Interviewer: Which surface of the target does this binder cover?

Designer: The target is a DUF2188 domain-containing protein from Ruegeria, possibly just one domain of it. The binder, a nanobody, covers an exposed strand, a helical stretch and the loop that follows. Every effect on binding here is a computational judgement from predicted structures, with nothing measured.

Interviewer: Here is the target sequence: MSDKCKSELVDGYRFEIEIYRLDNQNKWTLKAVDCKDASYGWDDKFVSDQEALSAAIEILNNEGALGFMGKDTKP

And here is the starting nanobody: QVQLQESGGGSVQAGGSLRLSCVASGSISSLYRMDWYRQAPGKQRELVAGIFSFGLLAYGDFVKGRFTISRDNAKNTVYLQMDSLKPEDTAVYYCAAMESPSPSGEYDYWGHGTQVTVSS

Modelled complex:
Amino acid sequence: MSDKCKSELVDGYRFEIEIYRLDNQNKWTLKAVDCKDASYGWDDKFVSDQEALSAAIEILNNEGALGFMGKDTKP
Amino acid sequence: QVQLQESGGGSVQAGGSLRLSCVASGSISSLYRMDWYRQAPGKQRELVAGIFSFGLLAYGDFVKGRFTISRDNAKNTVYLQMDSLKPEDTAVYYCAAMESPSPSGEYDYWGHGTQVTVSS
């Protein structure tokens, strides 16, 4: 299993991005964990780890960190 | 305008299972995301699981593989399958939805909640 972990700041909120590939696979799996430790799993697989990272950053920037996490998780 | 109605709550012993349903009054395929939240007395409301219109799934850290979110667009329903339930899962569970990405993170619709009680 190959994996890469990247920490990214989006709108001041930290996301941990994990990109991994099992030894018997040709494509990369993308996951993310937000600053509240919620986990996010993409259904799509990626041809390269760079494509996976770019996809994560693009969606987070396009939607904004709060829109992605949801605000009403805190009082 | 969309109305959300939860059902499937109840009492169960630890180790048991429950399946929650959230029925929307409109098509859920037009919603950006639908989520389950929970709130126990004296605790903060917290994300349990979420499903985005494009298939992305989200889970709170405490779920640890015990719960599964899914949807049936034909029935305008989102489900939360809860297995291996623990007393600490006791809470009111709420369904929430966003029509479109919200820069503020606010949900447009909330259900009234369904009580889940897990006894030891």

How do they meet?

Designer: Numbering sequentially along each chain, the binder's CDR2 pairs with the target strand at S39 and G41 and rests against target Y40, W42, I59 and F68. CDR1 reaches the helical stretch, and CDR3 runs toward target G70 and K71. Each candidate is compared with the baseline, the best design so far.

Interviewer: Could you help me understand how Y107F affects recognition of the target?

Designer: Predicted recognition looks essentially the same. Either ring at this CDR3 position lies against target G70, so the hydroxyl seems dispensable. The binder's R45 gains a hydrogen bond to the backbone of target T73, without evident benefit. The baseline keeps Y107.

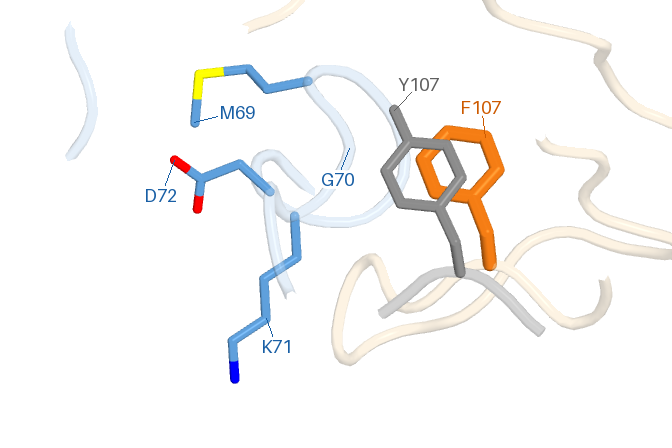
Binder edit Y107F near target M69, G70, K71 and D72, with the old side chain gray, the new one orange and target residues blue. Each close-up shows one of several predicted models, with close polar atoms joined by dashes; the discussion ignores those that don't recur across predictions.

Interviewer: Tell me if R33L compromises binding.

Designer: Yes, predicted binding is severely compromised. In CDR1, R33 hydrogen-bonds to the backbone of target G67 and F68. Arginine suits exposed backbone carbonyls, whereas leucine's side chain has no donor to offer. The candidate has no reliable placement on the target, suggesting these bonds are an anchor. R33 stays.

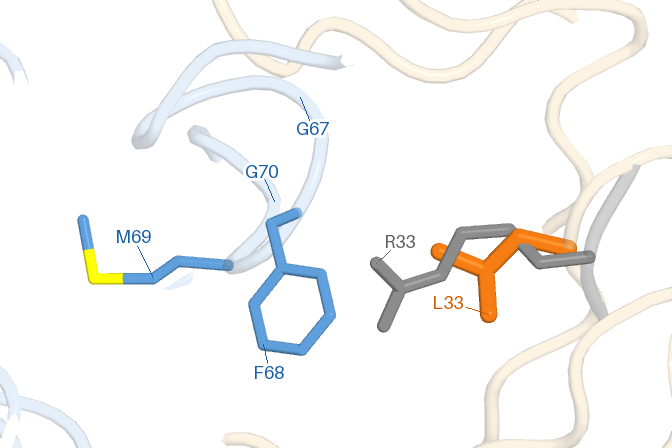
Binder edit R33L, laid onto the earlier design's pose, beside target G67, F68, M69 and G70.

Interviewer: Is the candidate with L57A and S104G expected to keep, gain or lose binding?

Designer: It is likely to lose a great deal. The binder's L57 pairs backbone to backbone with target G41, while S104 in CDR3 only grazes target L66 and K71. After the edits, no dependable complex emerges. Alanine might weaken the CDR2 strand, or glycine loosen CDR3, but I can't separate them. Neither is kept.

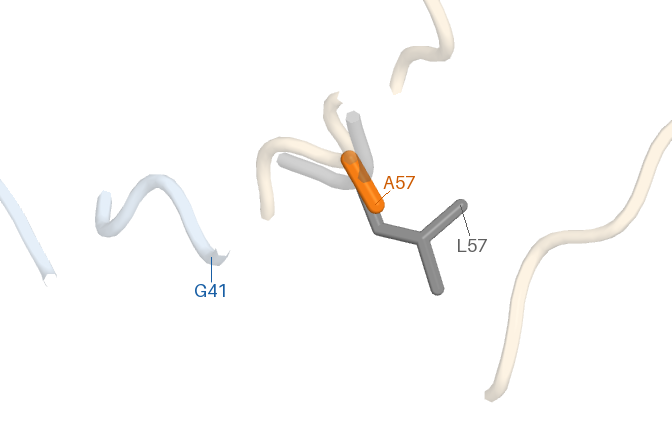
Binder edit L57A beside target G41.

Interviewer: Is Y32R harmful or helpful to the complex?

Designer: Helpful, by the prediction. Y32 in CDR1 leans on target E63 and hydrogen-bonds to it. Arginine forms a salt bridge there instead, and answering the helix's negative charge with a positive one probably explains the gain. Y32R enters the baseline.

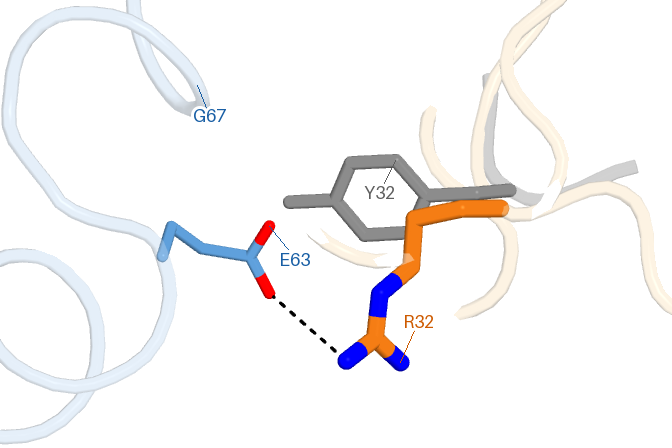
Binder edit Y32R with target E63 and G67.

Interviewer: Should I expect S104N to leave binding intact, or change it?

Designer: Expect it to stay intact. Serine and asparagine are both small and polar, and each merely brushes target L66 and K71 from CDR3. The baseline keeps S104.

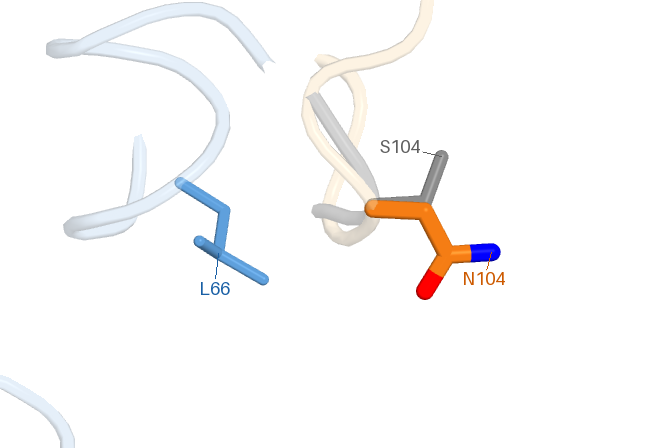
Binder edit S104N near target L66.

Interviewer: Would you expect L56Y to help the binder engage the target?

Designer: No, it should hinder engagement badly. L56 in CDR2 nestles against target Y40, G41, W42 and F68, a largely aromatic patch. Tyrosine retains only the contact with G41. I infer that its long, rigid ring and polar tip can't settle where leucine fits. The edit is dropped.

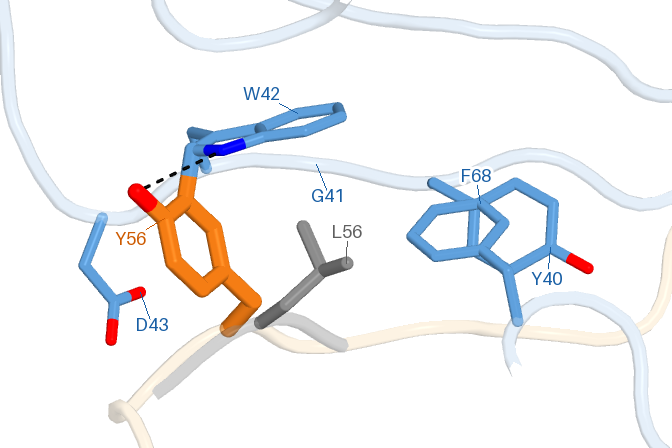
Binder edit L56Y among target Y40, G41, W42, D43 and F68.

Interviewer: What does F54Y do to recognition?

Designer: It looks essentially unchanged in the prediction. F54 in CDR2 rests on target I59, whereas tyrosine hydrogen-bonds to target E63. A hydrophobic contact is traded for a polar one, apparently at equal value. F54 remains.

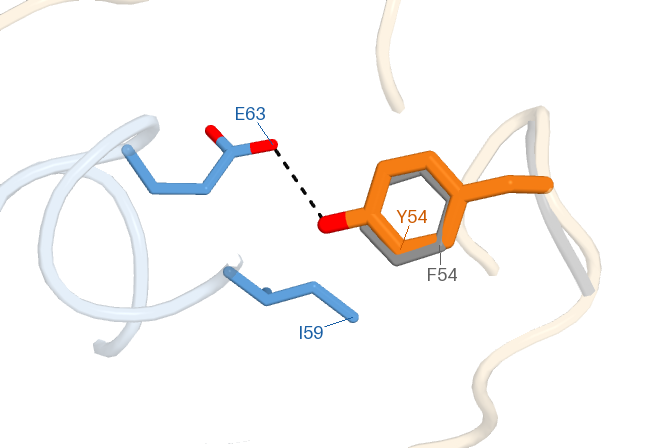
Binder edit F54Y with target I59 and E63.

Interviewer: Tell me whether A58V with P101V compromises binding.

Designer: It doesn't; the pair is predicted to strengthen it. In CDR2, valine keeps alanine's contact with target Y40, offering more hydrophobic surface and a natural preference for strands. In CDR3, P101 hardly reaches target N62 and E63, while valine sits against E63. Either edit or both could be responsible, and both join the baseline.

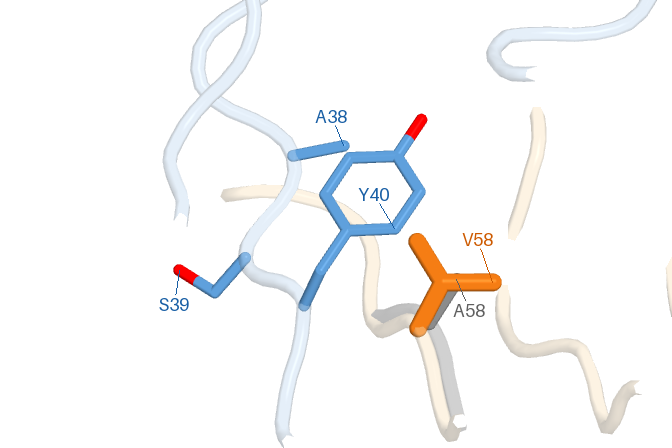
Binder edit A58V beside target A38, S39 and Y40.

Interviewer: Would R32F together with L57I keep, gain or lose binding?

Designer: A large loss is likely. Phenylalanine at binder position 32 still lies against target E63 but forfeits the salt bridge. Isoleucine at binder position 57 preserves the backbone bond to target G41. The missing charge is the visible suspect, although isoleucine may contribute. The baseline takes neither.

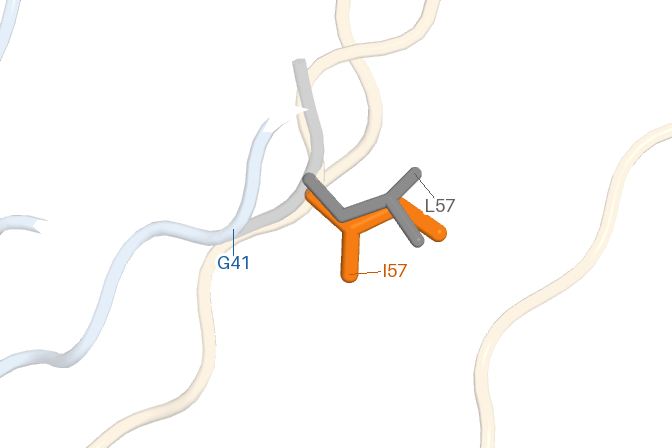
Binder edit L57I beside target G41.

Interviewer: Are Y59H and P103V, made together, harmful or helpful?

Designer: Harmful, as modelled. Histidine keeps the binder Y59's backbone bond to target S39. In CDR3, P103 skims target E63, L66 and G67, and valine skims only L66. The binder's V101 loses target E63, although its F52, F54 and M98 gain contacts with target Y40, E63 and G67, respectively. CDR3 may have shifted, but neither edit is tested alone, and both are set aside.

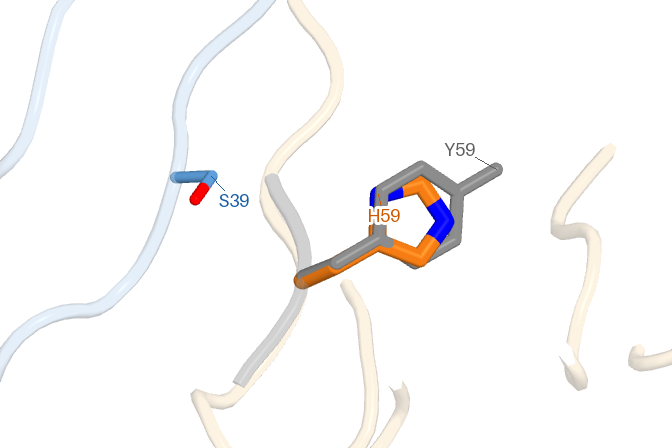
Binder edit Y59H beside target S39.

Interviewer: Should I expect P103G to change binding or leave it intact?

Designer: Expect a change, much for the worse. The contacts don't explain it: glycine makes the same faint approach to target E63, L66 and G67, and the binder's R45 and F52 even gain contacts with target T73 and Y40, respectively. Perhaps proline's rigid ring holds CDR3 in shape. P103 stays.

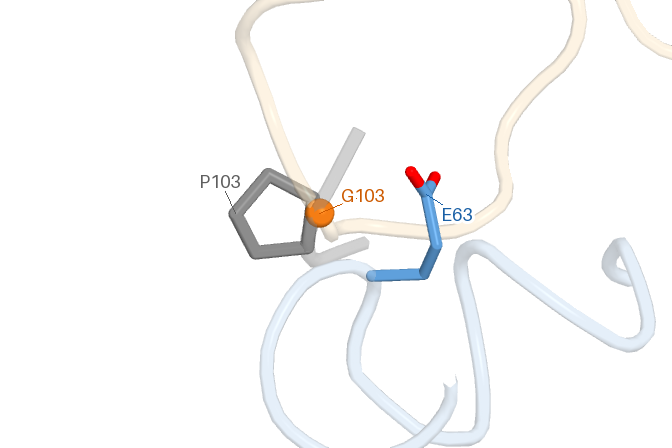
Binder edit P103G near target E63.

Interviewer: Would you expect L56Y combined with L57S to help engagement?

Designer: No, it should hinder it severely. The baseline's two CDR2 leucines supply the contact with the target's aromatic patch and the backbone bond to target G41, whereas this candidate finds no trustworthy pose. L56Y alone is already very costly, so serine's share is unclear. Neither goes forward.

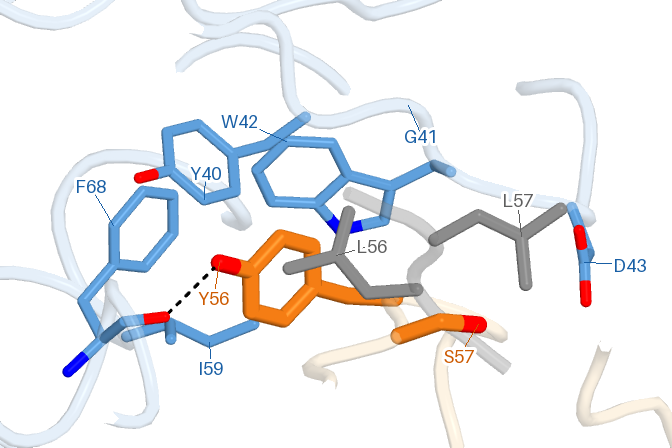
Binder edits L56Y and L57S with target Y40, G41, W42, D43, I59 and F68.

Interviewer: Help me understand the effect of R33Y with Y107L on recognition.

Designer: Predicted recognition suffers greatly, and the binder's position becomes uncertain. The edits remove the arginine that bonds to the backbone of target G67 and F68, and the ring that covers target G70. Tyrosine can't reproduce arginine's several donors, which fits the R33L result, but Y107L may also matter. Both are discarded.

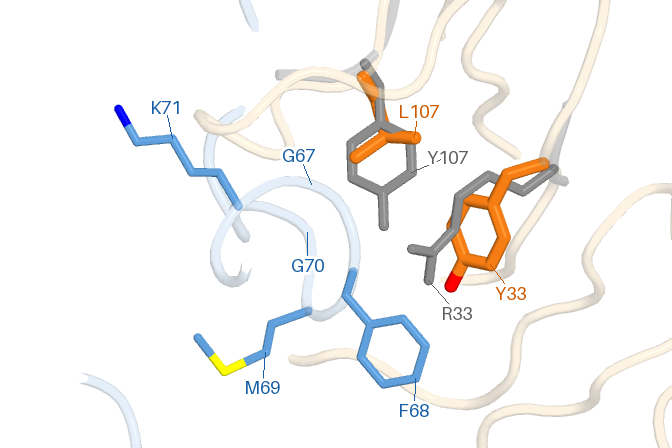
Binder edits R33Y and Y107L, laid onto the earlier design's pose, with target G67, F68, M69, G70 and K71.

Interviewer: Does V101H compromise binding?

Designer: Yes, according to the prediction. Valine sits against target E63, while histidine makes no lasting contact with the target. The binder's R45 gains a salt bridge to target D72, and its F52 and F54 gain contacts with target Y40 and E63, but these apparently don't make up for CDR3's lost foothold. V101 remains.

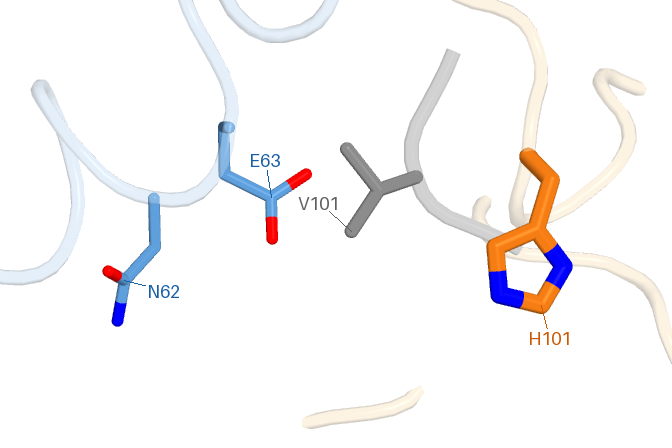
Binder edit V101H near target N62 and E63.

Interviewer: Is the L56I candidate expected to keep, gain or lose binding?

Designer: It is likely to gain. Isoleucine retains leucine's contacts with target Y40, W42 and F68, and exchanges target G41 for I59. Nearby, the binder's G55 adds a backbone hydrogen bond with target D43, extending the strand pairing, while its F52 and F54 pick up target Y40 and E63. Isoleucine is the same size as leucine but branches nearer the backbone, which may suit both the patch and the strand. L56I enters the baseline.

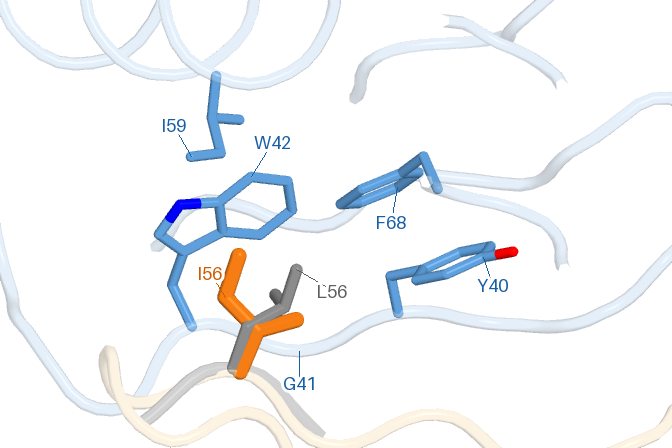
Binder edit L56I among target Y40, G41, W42, I59 and F68.

Interviewer: Is M98T harmful or helpful to the complex?

Designer: It is predicted to be harmful. M98 in CDR3 lightly touches target G67 and G70, and the shorter threonine just grazes target K71. The binder's R32 gains a hydrogen bond to the backbone of target G67, but its V101 loses target E63. Methionine may therefore support the loop's position. It stays.

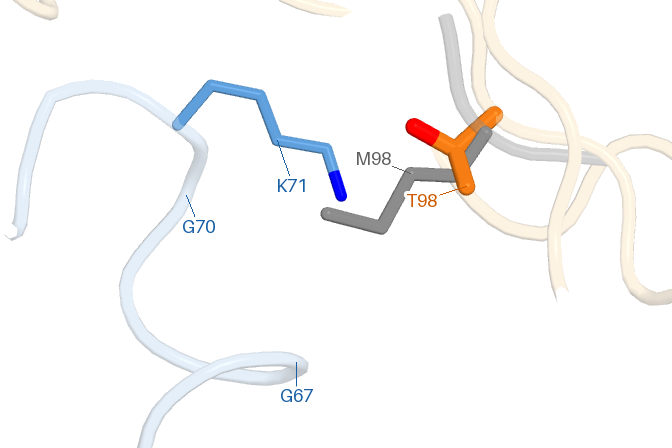
Binder edit M98T with target G67, G70 and K71.

Interviewer: Should I expect V101R to leave binding intact, or change it?

Designer: It should leave it intact. Like valine, arginine lies against target E63, and it also contacts target N62 and hydrogen-bonds to its backbone. It forms no salt bridge, and the extra contacts bring no clear advantage. What seems to count is staying against the helix, which histidine fails to do. The baseline keeps V101.

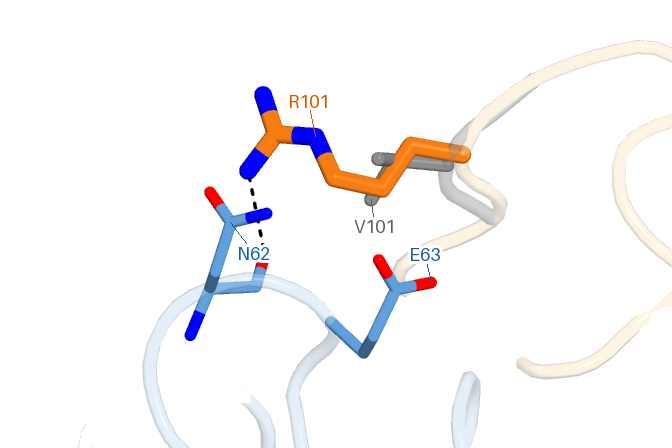
Binder edit V101R with target N62 and E63.

Interviewer: Which design comes out best overall?

Designer: The one carrying Y32R, L56I, A58V and P101V. Its modelled interface is confident, and its predicted binding is far better than the starting nanobody's. Its sequence is: QVQLQESGGGSVQAGGSLRLSCVASGSISSLRRMDWYRQAPGKQRELVAGIFSFGILVYGDFVKGRFTISRDNAKNTVYLQMDSLKPEDTAVYYCAAMESVSPSGEYDYWGHGTQVTVSS

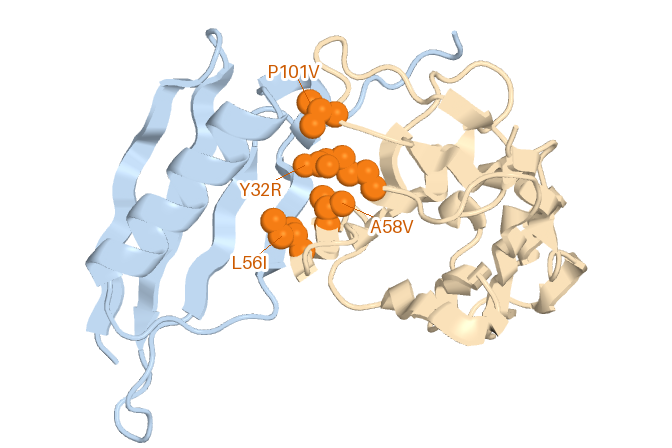
The final complex, with the target pale blue, the binder pale orange and side chains that differ from the start as orange spheres.

Interviewer: So what does this target want from a binder?

Designer: The predictions favor a CDR2 whose backbone pairs with the target strand, through binder G55, L57 and Y59 to target D43, G41 and S39. Beside that, they favor a branched aliphatic side chain at binder position 56, with isoleucine the best tried, against target Y40, W42, I59 and F68. The binder's F52, F54 and V58 surround this contact.

On the helical side, they favor two binder arginines: R32 for the charge of target E63, and R33 for the backbone of target G67 and F68. In CDR3, they favor valine or arginine at 101 against the helix, and either tyrosine or phenylalanine at 107 over target G70.

They argue against tyrosine at binder position 56, histidine at 101 and giving up either CDR1 arginine. Replacing the binder's L57 also warrants caution, though it is only tried alongside other edits. Finally, they favor keeping the binder's M98 and P103, which scarcely touch the target but may shape the loop that does.